Side-chain replacements in a minibinder against ORF139

The target was the protein ORF139, or possibly one domain of it. Its binding site was a face of beta strands bordered by loops, with hydrophobic side chains flanked by charged ones.

Target sequence: MERLDRDKALEILNKTSIVLQNQEDFNVSEVRDVYGAKCVTIGYDTEDYFLIYDNNKLTLNSKPNDSGFDNTVTVNSFEDILNTIGEED

The starting design was a helical minibinder of 91 residues: NSEELRNLKLSKEDLEELAEALEELAEKSKEKKAVKEVKNMLKSLIEKGVSPRQQIILTLAHAEDMKLDDVKPNIKEFLEEKLEEEKAAAQ

The two are predicted to dock like this:
């Protein structure tokens, strides 16, 4: 119900990796397997974000910072990912 | 097997043990600062109550991004030990 289909999730992961690696402000990894999940790391400014597909959910995970605040946001599109990263600024 | 590892149930105490093991690894590592950074991220995830599985995924992803050759094998060994403990307890 709040779940994302695997094929669609992989499409979003691949799009994120390919599109953002061509952008000057981003440093992104390839799509890879980590402990049975699919992962792309997104470096933007001084922050790292982990885009993870696991348990039929795609989440964008902020690296904890000095404030001790951490965010995990369920995303369903490339636009959701970009909007979430923009809000963290 | 990989399915058993994915379904492994880890306690907060188990993850705190892993963080301690990573601190010890950092003191021996050529990449001491980087291993400590990975350990610090894990400690923050534990404090925030992030699920144990997500803690492992994020820690491994971070270590892989930093190309830390000794962290991933140590975490894998830790997880395999906990899986064997789980199997023994279920007997």
């Amino acid at each position: 119900m709040e779940r994302l289909d695997r094929d669609k999730a992989l499409e979003i992961l691949n799009k994120t990796s390919i599109v953002l690696q061509n952008q000057e402000d981003f440093n992104v990894s390839e799509v890879r397997d980590v402990y049975g999940a699919k992962c792309v790391t997104i470096g933007y400014d001084t922050e790292d974000y982990f885009l993870i597909y696991d348990n039929n959910k795609l989440t964008l995970n902020s690296k904890p910072n000095d404030s001790g605040f951490d965010n995990t946001v369920t995303v369903n599109s490339f636009e959701d990912i970009l909007n979430t990263i923009g809000e963290e600024d | 097997n990989s399915e058993e590892l994915r379904n492994l149930k880890l306690s907060k105490e188990d993850l705190e043990e892993l963080a301690e093991a990573l601190e010890e690894l950092a003191e021996k590592s050529k990449e001491k600062k980087a291993v400590k950074e990975v350990k610090n991220m894990l400690k923050s995830l534990i404090e925030k109550g992030v699920s144990p599985r997500q803690q492992i995924i994020l820690t491994l992803a971070h270590a892989e991004d930093m190309k830390l050759d000794d962290v991933k094998p140590n975490i894998k060994e830790f997880l395999e030990e906990k899986l064997e403990e789980e199997k023994a307890a279920a007997q």

All structures and binding changes here were computed predictions, not measurements.

The binder's fourth helix lay across the strands, where its I57, L58 and A61 covered target V34, I52 and F50. Along that helix, R53 paired with target D54, and E64 and D65 with target R32. The third helix reached toward target K63 and F69, while the first and fifth met target Y35. Each mutant was made from, and compared with, the best design so far, called the incumbent.

With Q54H/L60D in place, the binder was predicted to hold the target far more loosely. Histidine preserved the hydrogen bond to target N61. Aspartate gained one to target Y35, but put a charge against that ring and target V34. Stripping water from a carboxylate is costly and may have outweighed the new bond, although the two replacements were not separated.

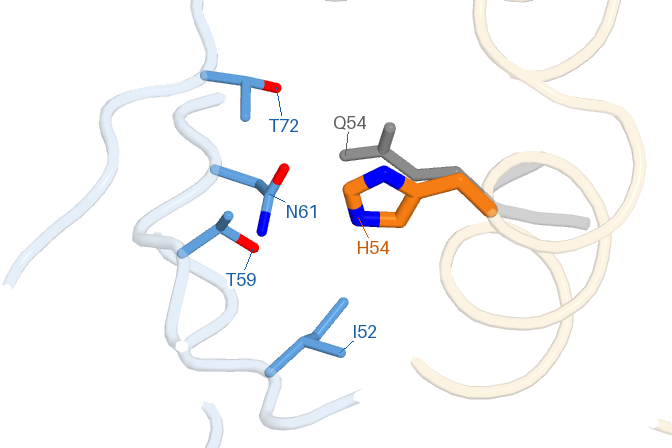
Binder Q54H near target I52, T59 and N61, with the old side chain gray, the new one orange and target residues blue. Each close-up shows one of several predicted models, with close polar atoms joined by dashes; the text goes by what most predictions agree on, which may be fewer bonds.

Swapping in R53K/L60Q was expected to leave a much weaker binder. Lysine kept the salt bridge to target D54 but lost arginine's hydrogen bond to the backbone of target Y35. Glutamine lay against target V34 instead of Y35, so both replacements plausibly loosened the hold on that tyrosine.

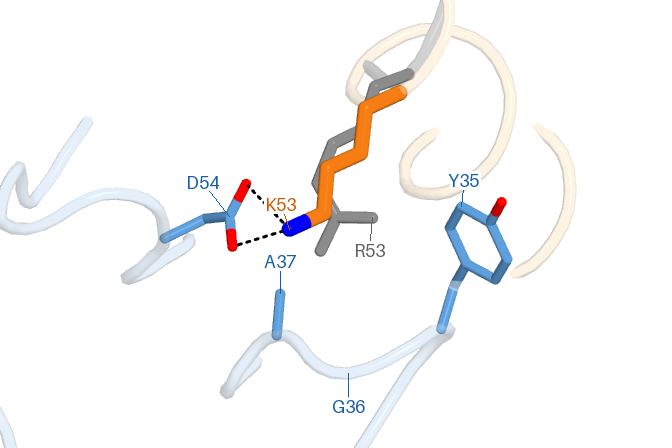
Binder R53K beside target Y35, G36, A37 and D54.

The predicted effect of L5M/Q54K on affinity was negligible. Methionine, in the first helix, added packing against target Y35, and lysine hydrogen-bonded to target T59 as well as N61, while binder R6 left target G36. The added contacts brought no evident advantage, and the starting design remained the incumbent.

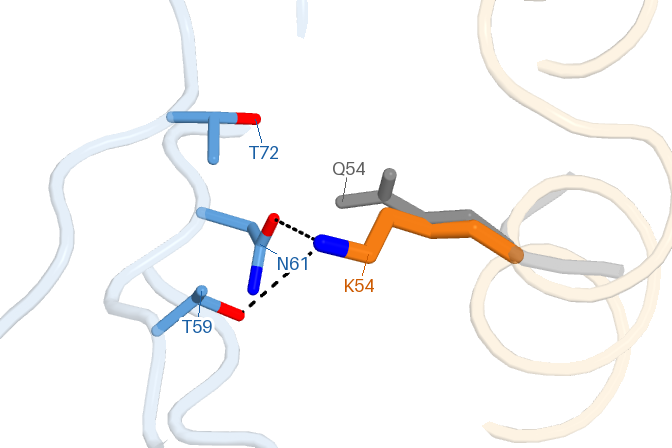
Binder Q54K with target T59, N61 and T72.

Taken alone, N7K was predicted to tighten binding, and this mutant became the incumbent. Neither residue at this first-helix position touched the target consistently. Elsewhere, binder M41 and S44 left target P64, and S44 settled against target G68 and F69, hydrogen-bonding to the latter's backbone. That shift may have helped, but the contacts did not explain how lysine would cause it.

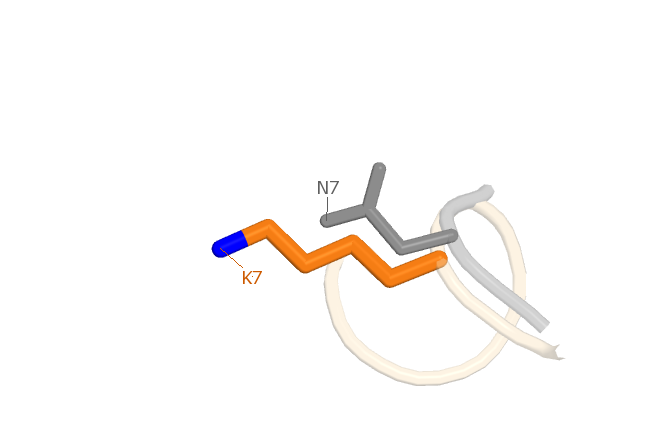
Binder N7K, with no target residue near enough to draw.

L45F/R53A gave what was likely a far poorer binder than the N7K incumbent, as modelled. Alanine could supply neither the salt bridge to target D54 nor the bond to the target Y35 backbone, and binder R6 took up both without rescuing the design. In the third helix, F45 met target P64 where leucine had met F69, and binder S44 lost its new loop contacts.

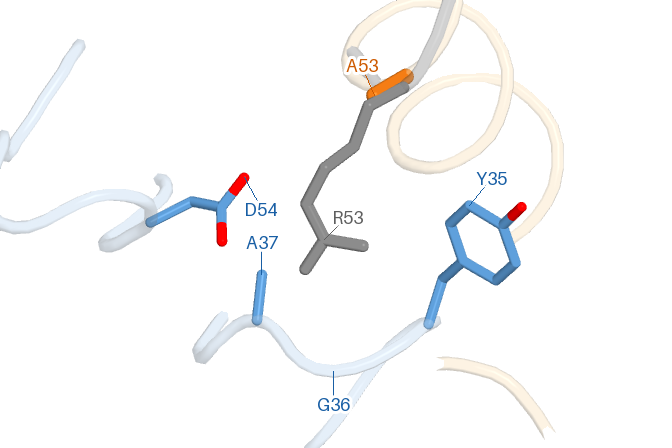
Binder R53A near target Y35 and D54.

Once M41A was introduced, the modelled binding became looser. Methionine had reached from the third helix to target F50 and K63, whereas alanine touched only target F69. Binder S44 and K48 also stopped packing against that residue. Position 41 appeared to need enough bulk to reach the strands.

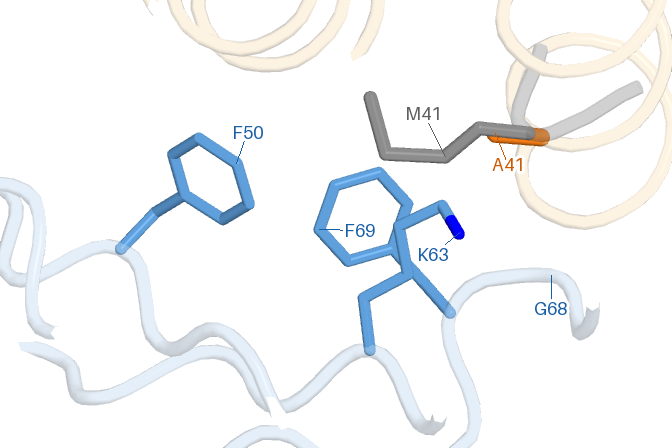
Binder M41A among target F50, K63, G68 and F69.

Introducing S44G/L79P was predicted to weaken the binder. Glycine only grazed target G68 and F69, giving up serine's hydrogen bond, and proline in the fifth helix lost leucine's contact with target Y35. Both new residues tend to destabilize helices, so lost contacts, poorer folding or both could have been responsible.

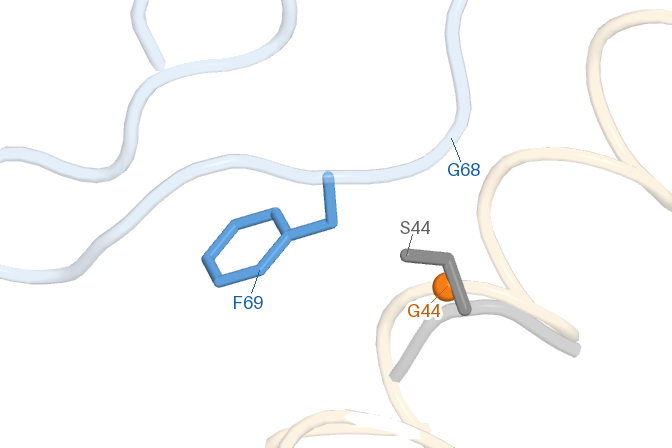
Binder S44G next to target G68 and F69.

The expected effect of E37H/I56F on affinity was strongly detrimental. Glutamate in the third helix had formed a salt bridge with target K63, while histidine merely brushed target D66. Phenylalanine rested on target Y35 as isoleucine had. The missing charge pair was the more visible change, but a poor fit of the larger ring could not be excluded.

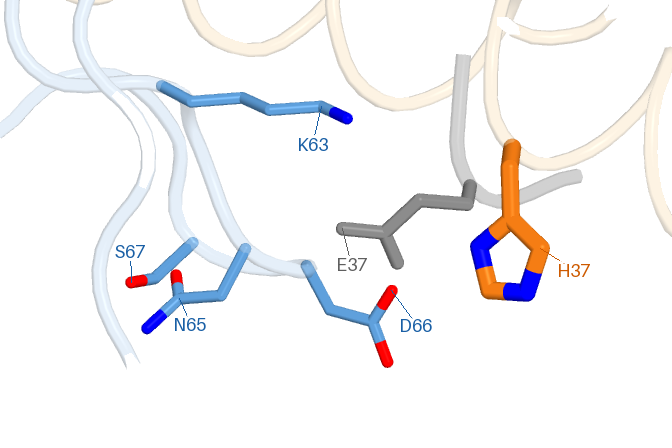
Binder E37H near target K63 and D66.

On its own, D65N was predicted to bind far less tightly than the incumbent. Asparagine still touched target T41, but the hydrogen bond to it and the salt bridge to target R32 disappeared, as did the bond from the binder A61 backbone to that arginine. Since asparagine is nearly the same size as aspartate, the comparison pointed to the negative charge as the important feature.

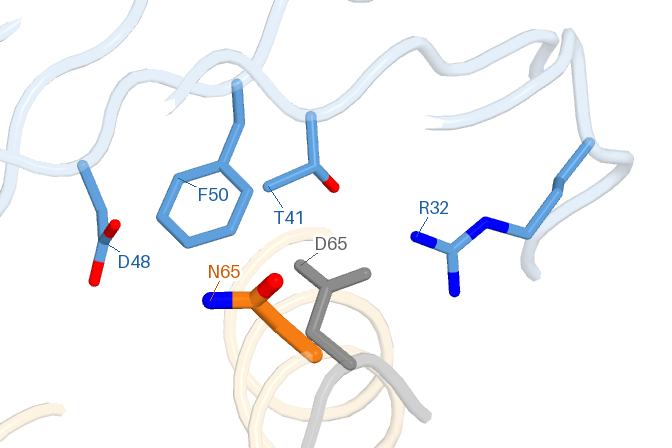
Binder D65N with target R32, T41, D48 and F50.

L60F/D65L made for a much poorer predicted binder than the incumbent. Phenylalanine stayed on target Y35. Leucine at 65 lay against target T41, D48 and F50, but surrendered aspartate's polar bonds to target R32 and T41. Binder E37 also lost its pairing with target K63. Read alongside D65N, this suggested that hydrophobic contact could not stand in for the charge, though F60 may have contributed.

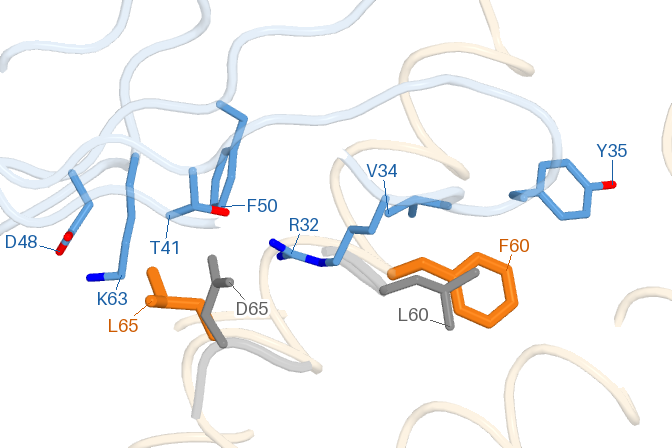
Binder L60F/D65L among target R32, Y35, T41, D48 and F50.

With L79V in place, the binder was computed to grip the target far more loosely. The shorter valine still reached target Y35, but the binder L5 backbone lost its hydrogen bond to that tyrosine. Valine suits helices less well than leucine and may have disturbed the local packing. The contacts alone did not account for so large a loss.

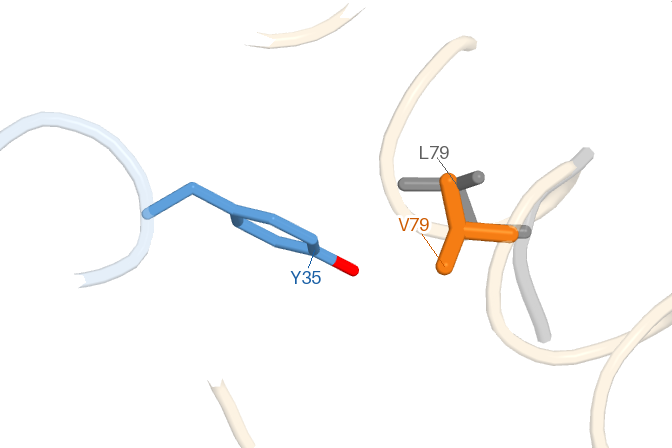
Binder L79V beside target Y35.

Swapping in N40T/S44Y was expected to yield a weaker binder. Position 40 went from a glancing contact with target G68 to nothing steady. Tyrosine traded serine's contacts with target G68 and F69 for packing on target P64 and a hydrogen bond to target N71, and binder L45 and K48 also came off target F69. Together with the glycine mutant, this hinted that serine fitted the loop well, although neither mutant changed position 44 alone.

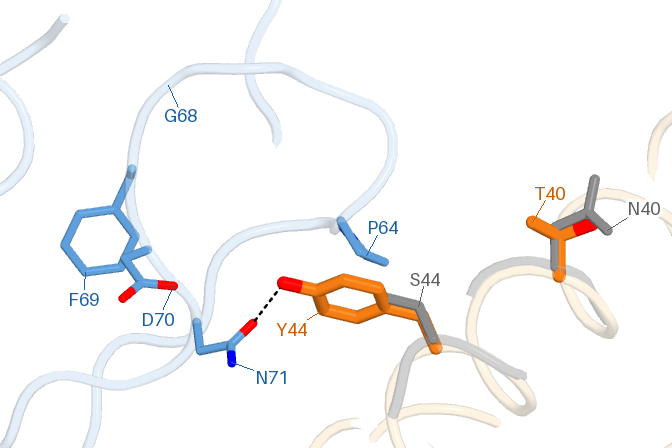
Binder N40T/S44Y near target P64, G68, F69 and N71.

The computed effect of R53K alone on affinity was detrimental. Lysine again preserved the salt bridge to target D54 and lost the bond to the target Y35 backbone. Positive charge was apparently only part of the job, since arginine's broad guanidinium group can serve two partners at once.

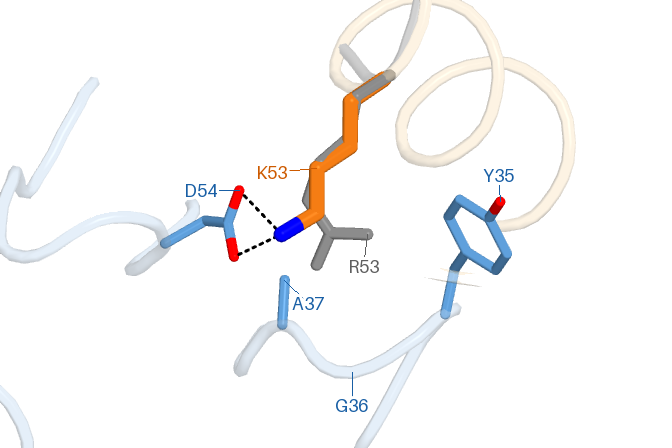
Binder R53K with target Y35, G36, A37 and D54.

Taken together, R6E/H62L was predicted to bind about as tightly as the incumbent and was not carried forward. Arginine had rested on target G36, whereas glutamate hydrogen-bonded to its backbone and leaned on target Y35. Leucine, in the fourth helix, covered target F50 and K63 just as histidine had. Both positions seemed tolerant, unless opposing effects cancelled.

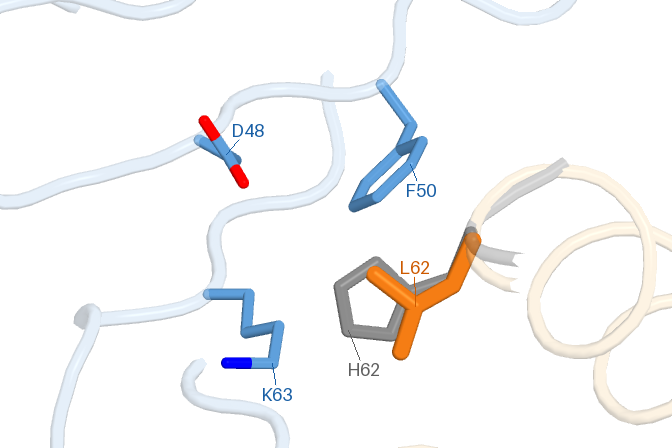
Binder H62L beside target D48, F50 and K63.

E64K produced what was modelled as a far poorer binder than the incumbent. The salt bridge to target R32 gave way to two positive charges close together, and the binder A61 backbone lost its bond to that arginine. Binder D65 also ended up near the like-charged target D48. Repulsion in place of attraction was the natural reading.

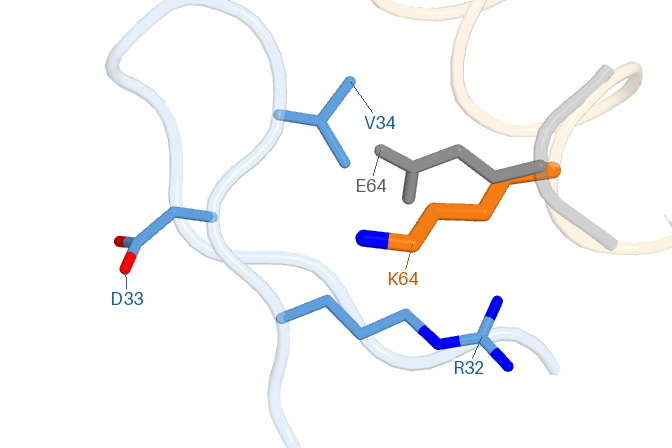
Binder E64K near target R32, D33 and V34.

Once M41F/H62L was introduced, the binder was predicted to hold the target more tightly, and this mutant became the incumbent. Phenylalanine kept methionine's contacts with target F50 and K63 and added target G68 and F69, spanning strands and loop. Leucine retained histidine's partners. The loss with M41A and the unchanged result with R6E/H62L made the larger ring a plausible explanation, but M41F was never tried alone, so the gain belonged to the pair.

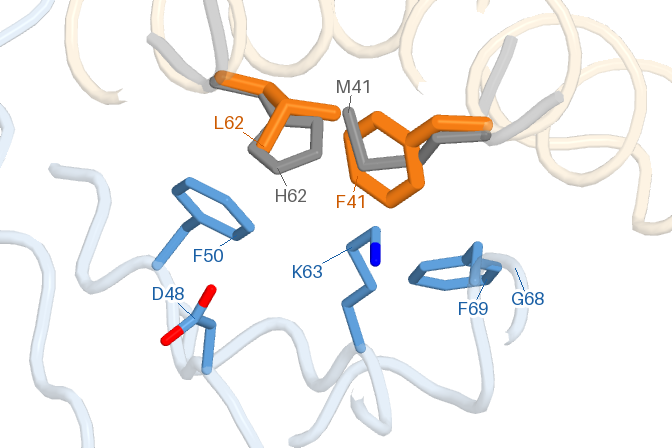
Binder M41F/H62L among target F50, K63, G68 and F69.

The best design overall was N7K/M41F/H62L, with a confidently modelled interface and far better predicted binding than the starting design.

Final sequence: NSEELRKLKLSKEDLEELAEALEELAEKSKEKKAVKEVKNFLKSLIEKGVSPRQQIILTLALAEDMKLDDVKPNIKEFLEEKLEEEKAAAQ

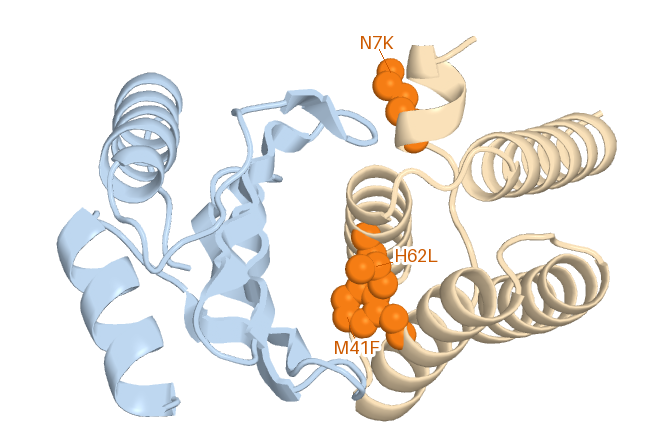
The final complex, with the target pale blue, the binder pale orange and the side chains of N7K/M41F/H62L as orange spheres.

Against ORF139, the predictions favored a fourth helix with a hydrophobic middle and charged ends. Binder I57, L58 and A61, which were never varied, covered the strands together with L62. At one end, arginine at 53 served both target D54 and the Y35 backbone. At the other, acids at 64 and 65 held target R32. In the third helix, the preferred design had a bulky hydrophobic residue at 41, serine at 44 against the target F69 loop, and glutamate at 37 opposite target K63. Leucines at binder 60 and 79 were favored around target Y35, and lysine at binder 7 helped without steady contact.

The clearest things to avoid in the binder were neutralizing or reversing the acids facing target R32, replacing R53 even with lysine, and shrinking the side chain at 41 or 79. Polar residues at 60 and departures from S44 or E37 also fared poorly, though that evidence came only from paired replacements.